The target was a rhodanese-like domain-containing protein from Alphaproteobacteria.

Target sequence: MLEMTAAEAWAHLAQNPDAQLVDVRTRAEWHFVGITNLDDLDRQPILIEWVSADGTANQSFIEDLAAAVSTDTCVLMLCRSGVRSLAAGNAALAAGYKSVINISDGFEGDLDAHQQRGHINGWRFSGLQWRQS

Starting binder sequence: SFYNPSDEELLERLLNLVPYFIERYREPGVDPSDEEALRKAGELFIRKAGIDFDSEEKRERFLRIFAEAYRRVKAQ

In silico complex, binder last:
Amino acid sequence: MLEMTAAEAWAHLAQNPDAQLVDVRTRAEWHFVGITNLDDLDRQPILIEWVSADGTANQSFIEDLAAAVSTDTCVLMLCRSGVRSLAAGNAALAAGYKSVINISDGFEGDLDAHQQRGHINGWRFSGLQWRQS
Amino acid sequence: SFYNPSDEELLERLLNLVPYFIERYREPGVDPSDEEALRKAGELFIRKAGIDFDSEEKRERFLRIFAEAYRRVKAQ
Repeated sequence: MLEMTAAEAWAHLAQNPDAQLVDVRTRAEWHFVGITNLDDLDRQPILIEWVSADGTANQSFIEDLAAAVSTDTCVLMLCRSGVRSLAAGNAALAAGYKSVINISDGFEGDLDAHQQRGHINGWRFSGLQWRQS
Repeated sequence: SFYNPSDEELLERLLNLVPYFIERYREPGVDPSDEEALRKAGELFIRKAGIDFDSEEKRERFLRIFAEAYRRVKAQ
């Protein structure tokens, strides 16, 4: 599966107006941490949990994805730091999605030496647009 | 560890989220040793995030792990 950083994903979305960003984080993360702001790209993130807030699998993930975008749509998968989005991307490929990209550094990015996110990579660290709800 | 692997994953996510929750809703008077106050904080978290549980057992498990995350955040 192809991977991109958050900054590369922004450029890809800007160059490919039919591509869609799929945020697979939990509702709590969307609410408390914030979400991507794609207004300047004339899009909205598609919000579908890969794992529910209680830690259980979302067994409807592929059904929900298919309701939002066709299998011919390029989908860029985003989570906190690239782990859940890799799993969600592999499930999308298995379901027949032809073009799937994992955003490898995620929204918050990797932990630094002090066990903190947002200091080495990620959507917010890269200076990309985002908002709190 | 006294947690199964899925409990550890939920705890890790809540350790990340609780600081955001505290800052946004200003829970400065919640004593981490006060279990009823921690439960009420967890119930507020659930309501604000819009979390639905398909069983009371899953809801109670979430609230227990939330309280542990909250205690660890405040212990700093």

Every structure described here was computed, and every outcome reflects a predicted interface rather than a measured affinity.

## Round 1: K48A

K48, in the binder's second helix, only grazed target H31 and F32. Shortening it to alanine was predicted to boost binding, and this design became the reference. A48 grazed the same pair, while binder Y25 lost its hydrogen bond to H31. The contacts did not explain the gain, though a long, flexible lysine may have been a burden there.

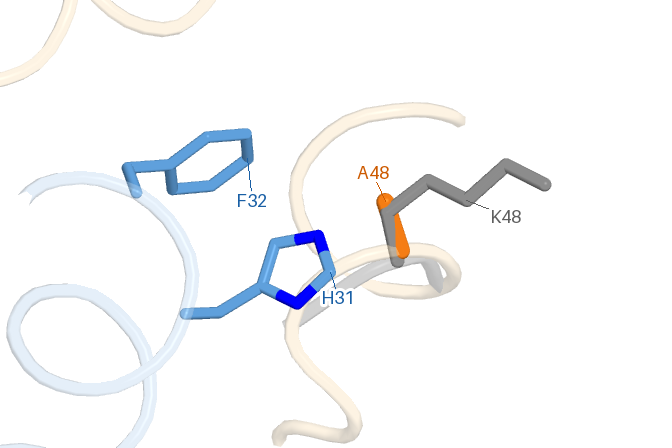
K48A beside target H31 and F32, with the old side chain in gray, the new one in orange and target residues in blue. Here and below, any dashes link polar atoms that lie close in one sampled model; the text counts only contacts that most of the models share.

## Round 2: R13L and R24F

Both arginines sat in the binder's first helix, R13 near the like charge of target R84 and R24 hydrogen-bonded to the backbone of target H31. Predicted binding was far weaker, so the reference stayed. The model could not place this binder reliably. Phenylalanine cannot supply arginine's side-chain hydrogen bonds, a plausible cost, but the two mutations could not be judged separately.

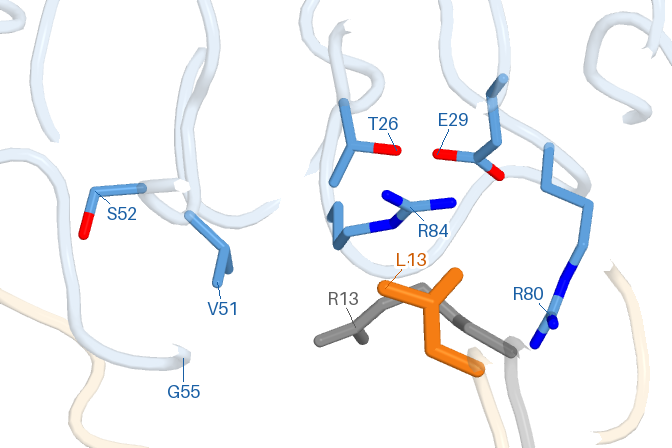
R13L, with target residues including E29, R80 and R84.

## Round 3: G50D and K58Q

Binder G50, in a loop, lay at the edge of target R27, and K58, in the third helix, brushed target D54 and T56. The pair was predicted to diminish binding and was dropped. Yet D50 packed against R27, forming a salt bridge and a backbone hydrogen bond, and binder F62 gained contact with target D54, which Q58 still brushed. Losing glycine's flexibility, or lysine's charge near an aspartate, may have outweighed these additions.

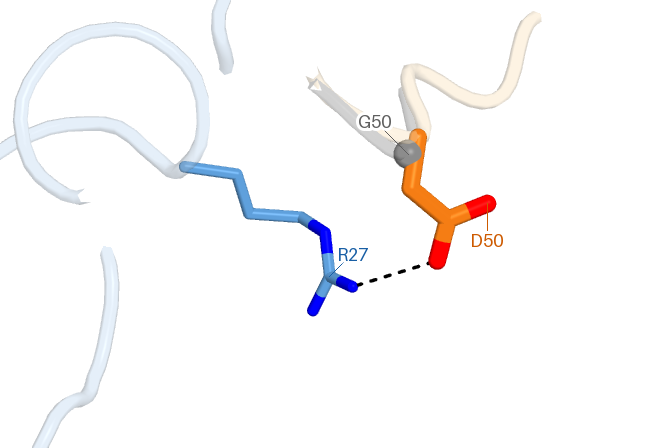
G50D beside target R27.

## Round 4: N16E

N16, in the binder's first helix, hydrogen-bonded to target E108. Glutamate left predicted binding about the same and was not kept. E16 formed salt bridges with target R80 and R117 but also sat near the negative E108, so attraction and repulsion may have cancelled. Binder F62 again picked up target D54.

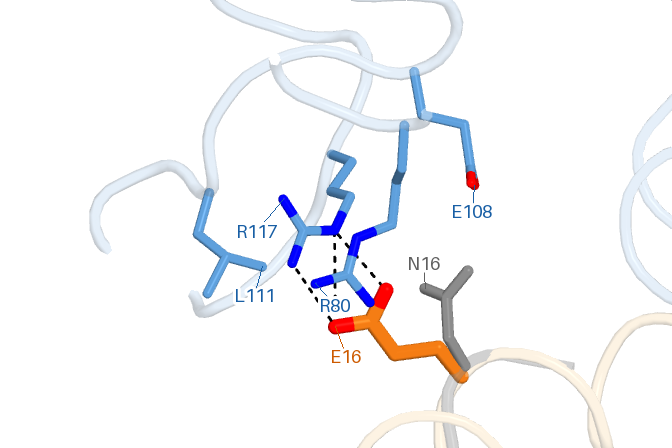
N16E among target R80, E108, L111 and R117.

## Round 5: R13P and N16E

N16E again replaced the binder's hydrogen-bond partner for target E108, while R13P removed the positive charge near target R84. Predicted binding was stronger, and both mutations entered the reference.

P13 had no consistent target contact, and E16 behaved as before. Binder P5 now packed on target G55 and Y25 regained its bond to target H31, while binder E12 lost its salt bridge to target R80 and R61 its bond to the backbone of target D54. Since N16E alone had been neutral, R13P probably made the difference, perhaps by relieving repulsion or reshaping the helix.

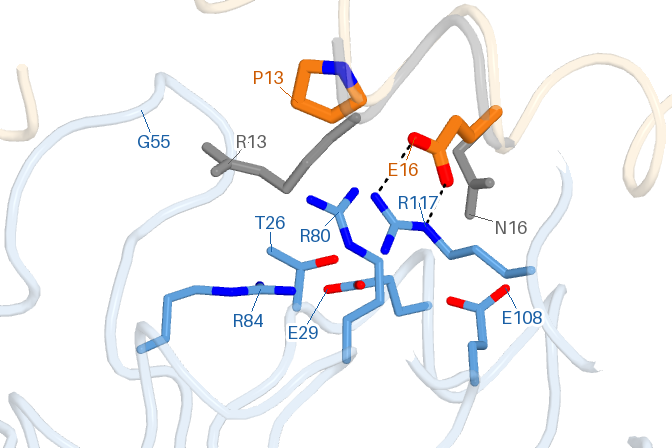
N16E and R13P, with target residues including R80, R84, E108 and R117.

## Round 6: P5A and R24Y

P5, in the binder's N-terminal loop, rested on target G55, and R24 hydrogen-bonded to the backbone of target H31 and S133. Together the mutations were predicted to be harmful, and neither was kept. A5 lost steady contact, and Y24 packed on H31 and F32 without arginine's bonds. Neighbouring Y25 lost its hold on both those target residues, although binder E12 regained target R80. Either mutation could have been responsible.

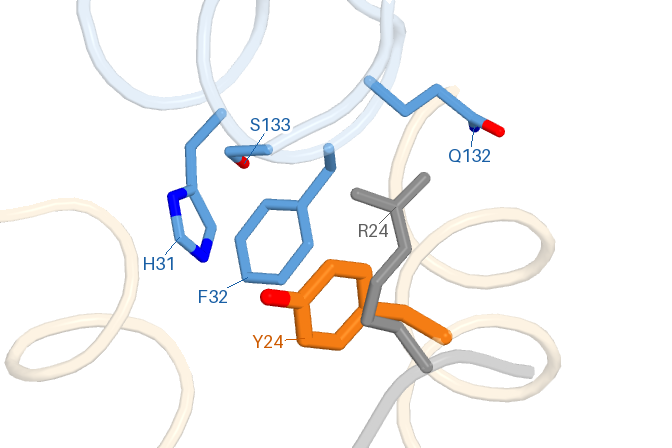
R24Y with target H31, F32, Q132 and S133.

## Round 7: Y20V

Y20, in the binder's first helix, packed on target F32 and V33 and hydrogen-bonded to target E108 and R124. Valine was predicted to diminish binding sharply, leaving the reference in place. V20 retained only the contact with F32. Tyrosine probably suited this site because its ring covered a hydrophobic patch while its hydroxyl reached charged partners, and a short, nonpolar valine could not do both.

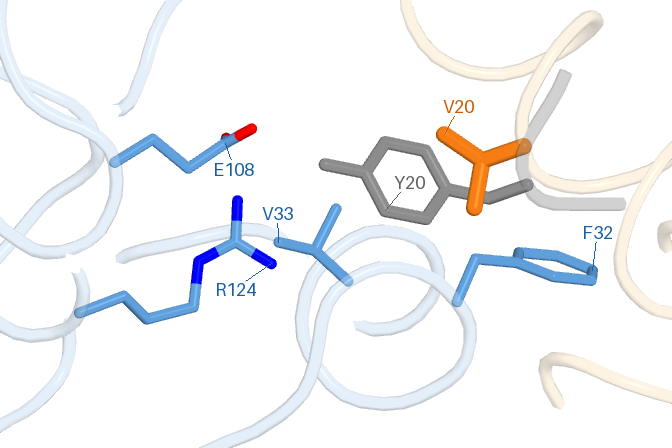
Y20V with target F32, V33, E108 and R124.

## Round 8: F2N and Y25E

Binder F2, near the N-terminus, had no lasting target contact, whereas Y25, in the first helix, hydrogen-bonded to target H31 and packed on F32. This pair was predicted to be helpful and joined the reference. N2 also stayed clear of the target, and E25 kept the packing on F32 without the hydrogen bond. That position evidently did not require an aromatic ring, but the contacts revealed neither the reason for the gain nor which mutation supplied it.

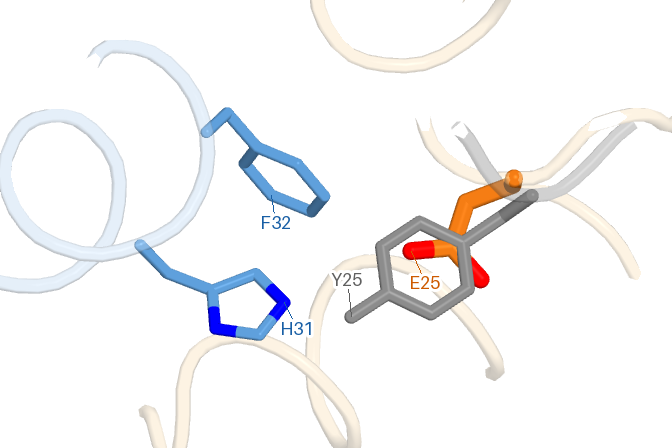
Y25E beside target H31 and F32.

## Round 9: N2F and P32L

Neither N2 nor P32, both in binder loops, touched the target consistently. Changing them was predicted to be harmless but brought no gain, so the reference stood. F2 and L32 were equally uninvolved. Tolerance of the restored phenylalanine hinted that Y25E had mattered more in round 8, though P32L clouded the comparison.

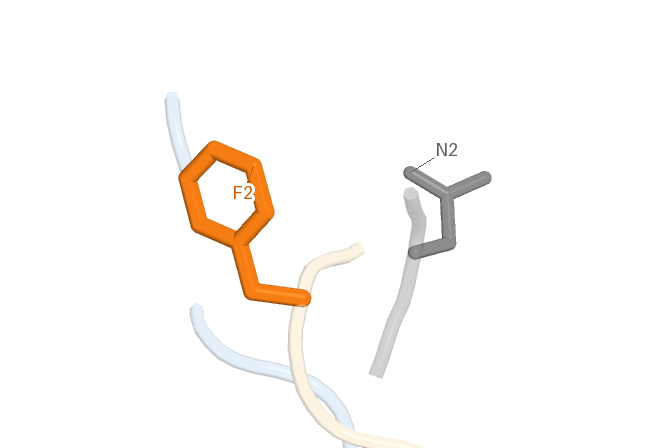
N2F, with no target residue near enough to be drawn.

## Round 10: L10M

L10, in the binder's first helix, packed against target D54. With methionine, predicted binding was essentially unchanged, and leucine stayed. M10 made the same contact, suggesting that either medium-sized hydrophobic side chain could serve. Elsewhere, binder E16 came close to the like charge of target E108.

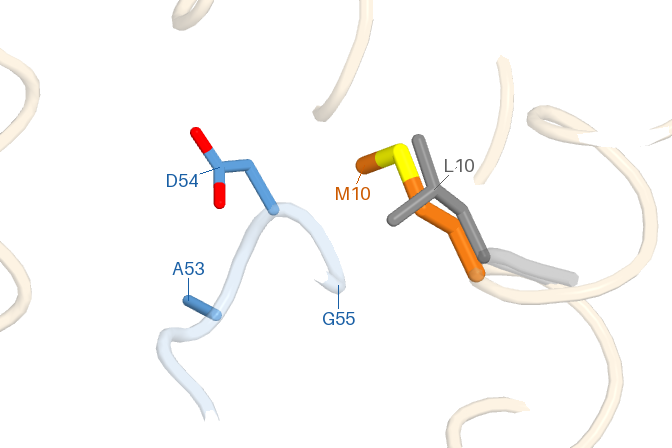
L10M beside target A53, D54 and G55.

## Round 11: N4G and P5A

In the binder's N-terminal loop, N4 had no steady partner and P5 lay against target G55. The double mutation made little difference to predicted binding and was not adopted. G4 remained free, and A5 packed on G55, unlike in round 6. Preserving that contact may have been why the loss of proline was tolerated.

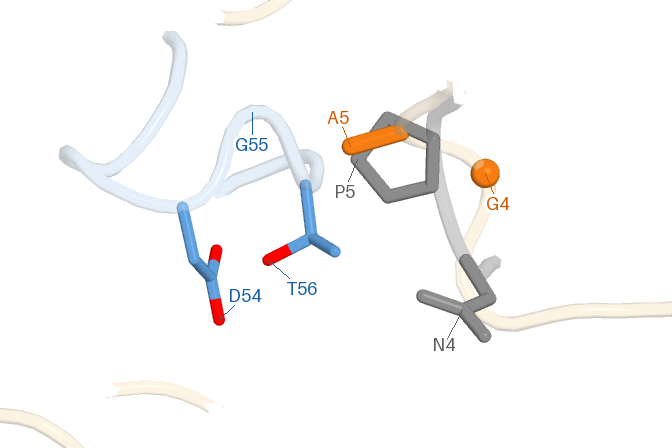
P5A and N4G near target D54, G55 and T56.

## Round 12: N2F and N4G

Both of these binder asparagines lacked stable contact with the target. Predicted binding held level, and the reference was retained. F2 and G4 found no partners either, while binder E16 again approached target E108. These two loop positions seemed to contribute little directly.

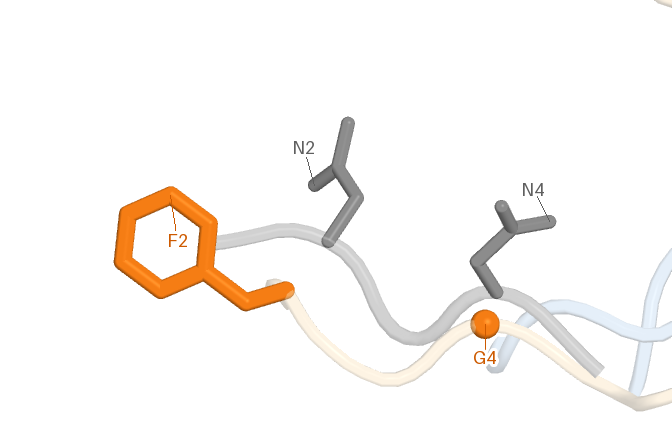
N2F and N4G, with the old binder overlaid on the new pose and no target residue close enough to draw.

## Round 13: P5A

Binder P5, which packed on target G55, was now mutated by itself. The result was much weaker predicted binding, and proline stayed. A5 made no steady contact. Across the three P5A designs, predicted binding fell in the two that lost G55 and held in the one that kept it. Proline's rigid ring may have positioned the loop, while an adjacent glycine may have let alanine reach the same spot.

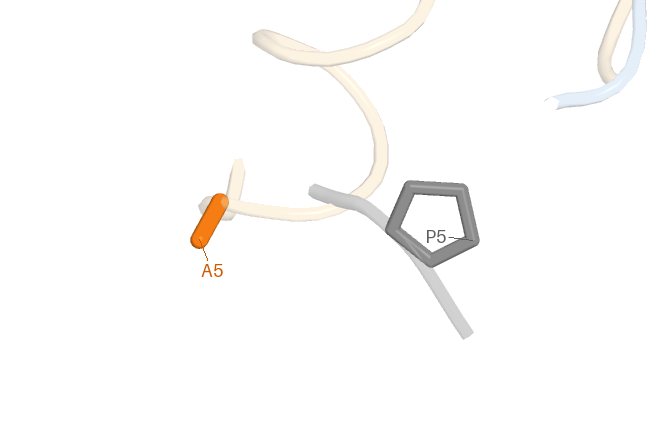
P5A, with the old binder overlaid on the new pose and no target residue within drawing range.

## Round 14: E16D and L17F

In the binder's first helix, E16 formed salt bridges with target R80 and R117, and L17 packed on target A28 and E29. The pair was predicted to be very harmful and was discarded. No dependable binding position emerged. Aspartate has less reach and favors helices less than glutamate, and phenylalanine may have crowded the target helix, but neither was tested alone.

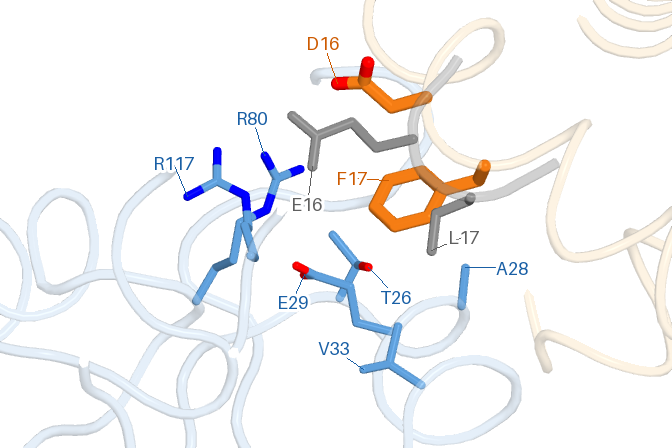
L17F and E16D, with target residues including A28, E29, R80 and R117.

## Round 15: E16W and F45W

Binder E16 paired with target R80 and R117, while F45, in the second helix, packed on target A28 and F32. Predicted binding became far weaker with the two tryptophans, so the reference was unchanged. W16 traded the salt bridges for packing on target E29 and R80, and W45 kept phenylalanine's partners. Binder L17 lost contact with A28, suggesting that added bulk at one or both sites disturbed the fit.

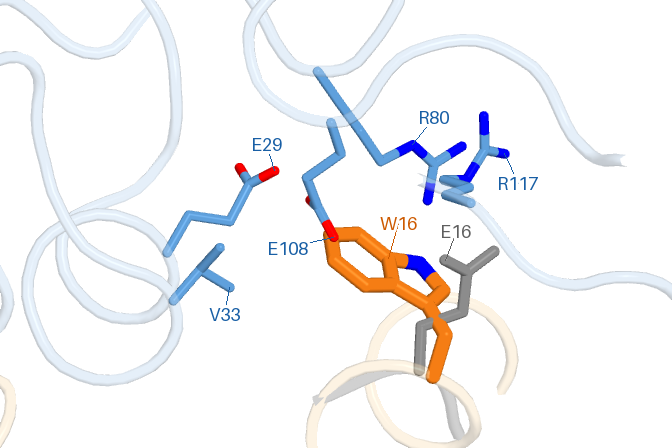
E16W with target residues including E29, R80, E108 and R117.

## Round 16: E16N

This mutation restored the binder's original asparagine in place of the glutamate bridging target R80 and R117. It was predicted to be harmless, with no advantage, and E16 stayed. N16 recovered its hydrogen bond to target E108 and binder E12 paired with R117, while binder A48 lost a backbone hydrogen bond to target H31. The two polar arrangements appeared interchangeable, supporting R13P as the source of the gain in round 5.

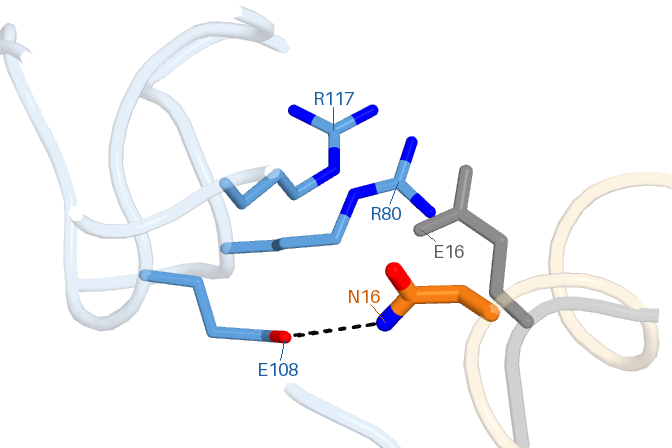
E16N among target R80, E108 and R117.

## What the target wants from a binder

The best design was the reference from round 8, carrying F2N, R13P, N16E, Y25E and K48A. Its interface was modelled confidently, and its predicted binding was far stronger than that of the starting binder.

Final binder sequence: SNYNPSDEELLEPLLELVPYFIEREREPGVDPSDEEALRKAGELFIRAAGIDFDSEEKRERFLRIFAEAYRRVKAQ

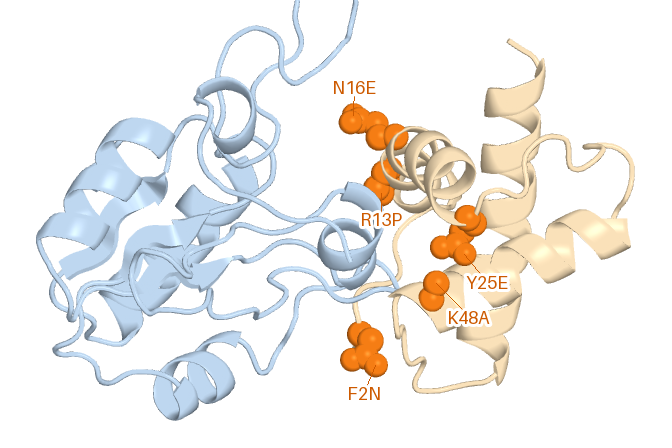
The final complex, with the target in pale blue, the binder in pale orange and side chains that differ from the start as orange spheres.

The predictions favored a largely hydrophobic surface against target A28, F32 and V33, supplied by binder L17, Y20, F21, F45, A48 and A49. Y20 had the clearest support, combining an aromatic ring with hydrogen bonds to target E108 and R124. Beside this patch, they favored a small residue at binder position 48, accepted glutamate at 25, and supported keeping R24 to bond with the backbone of target H31 and S133, although R24 was never mutated alone.

Toward the binder's N-terminus, the predictions favored P5 against target G55, leucine or methionine at 10 against target D54, and proline over arginine at 13, near target R84. Position 16 accepted glutamate or asparagine, and positions 2 and 4 appeared permissive.

They argued against shrinking Y20 or replacing P5 alone with alanine and, less directly, against larger aromatic side chains at binder positions 17 and 45 or aromatics at 16 and 24. Adding a salt bridge did not by itself ensure stronger predicted binding.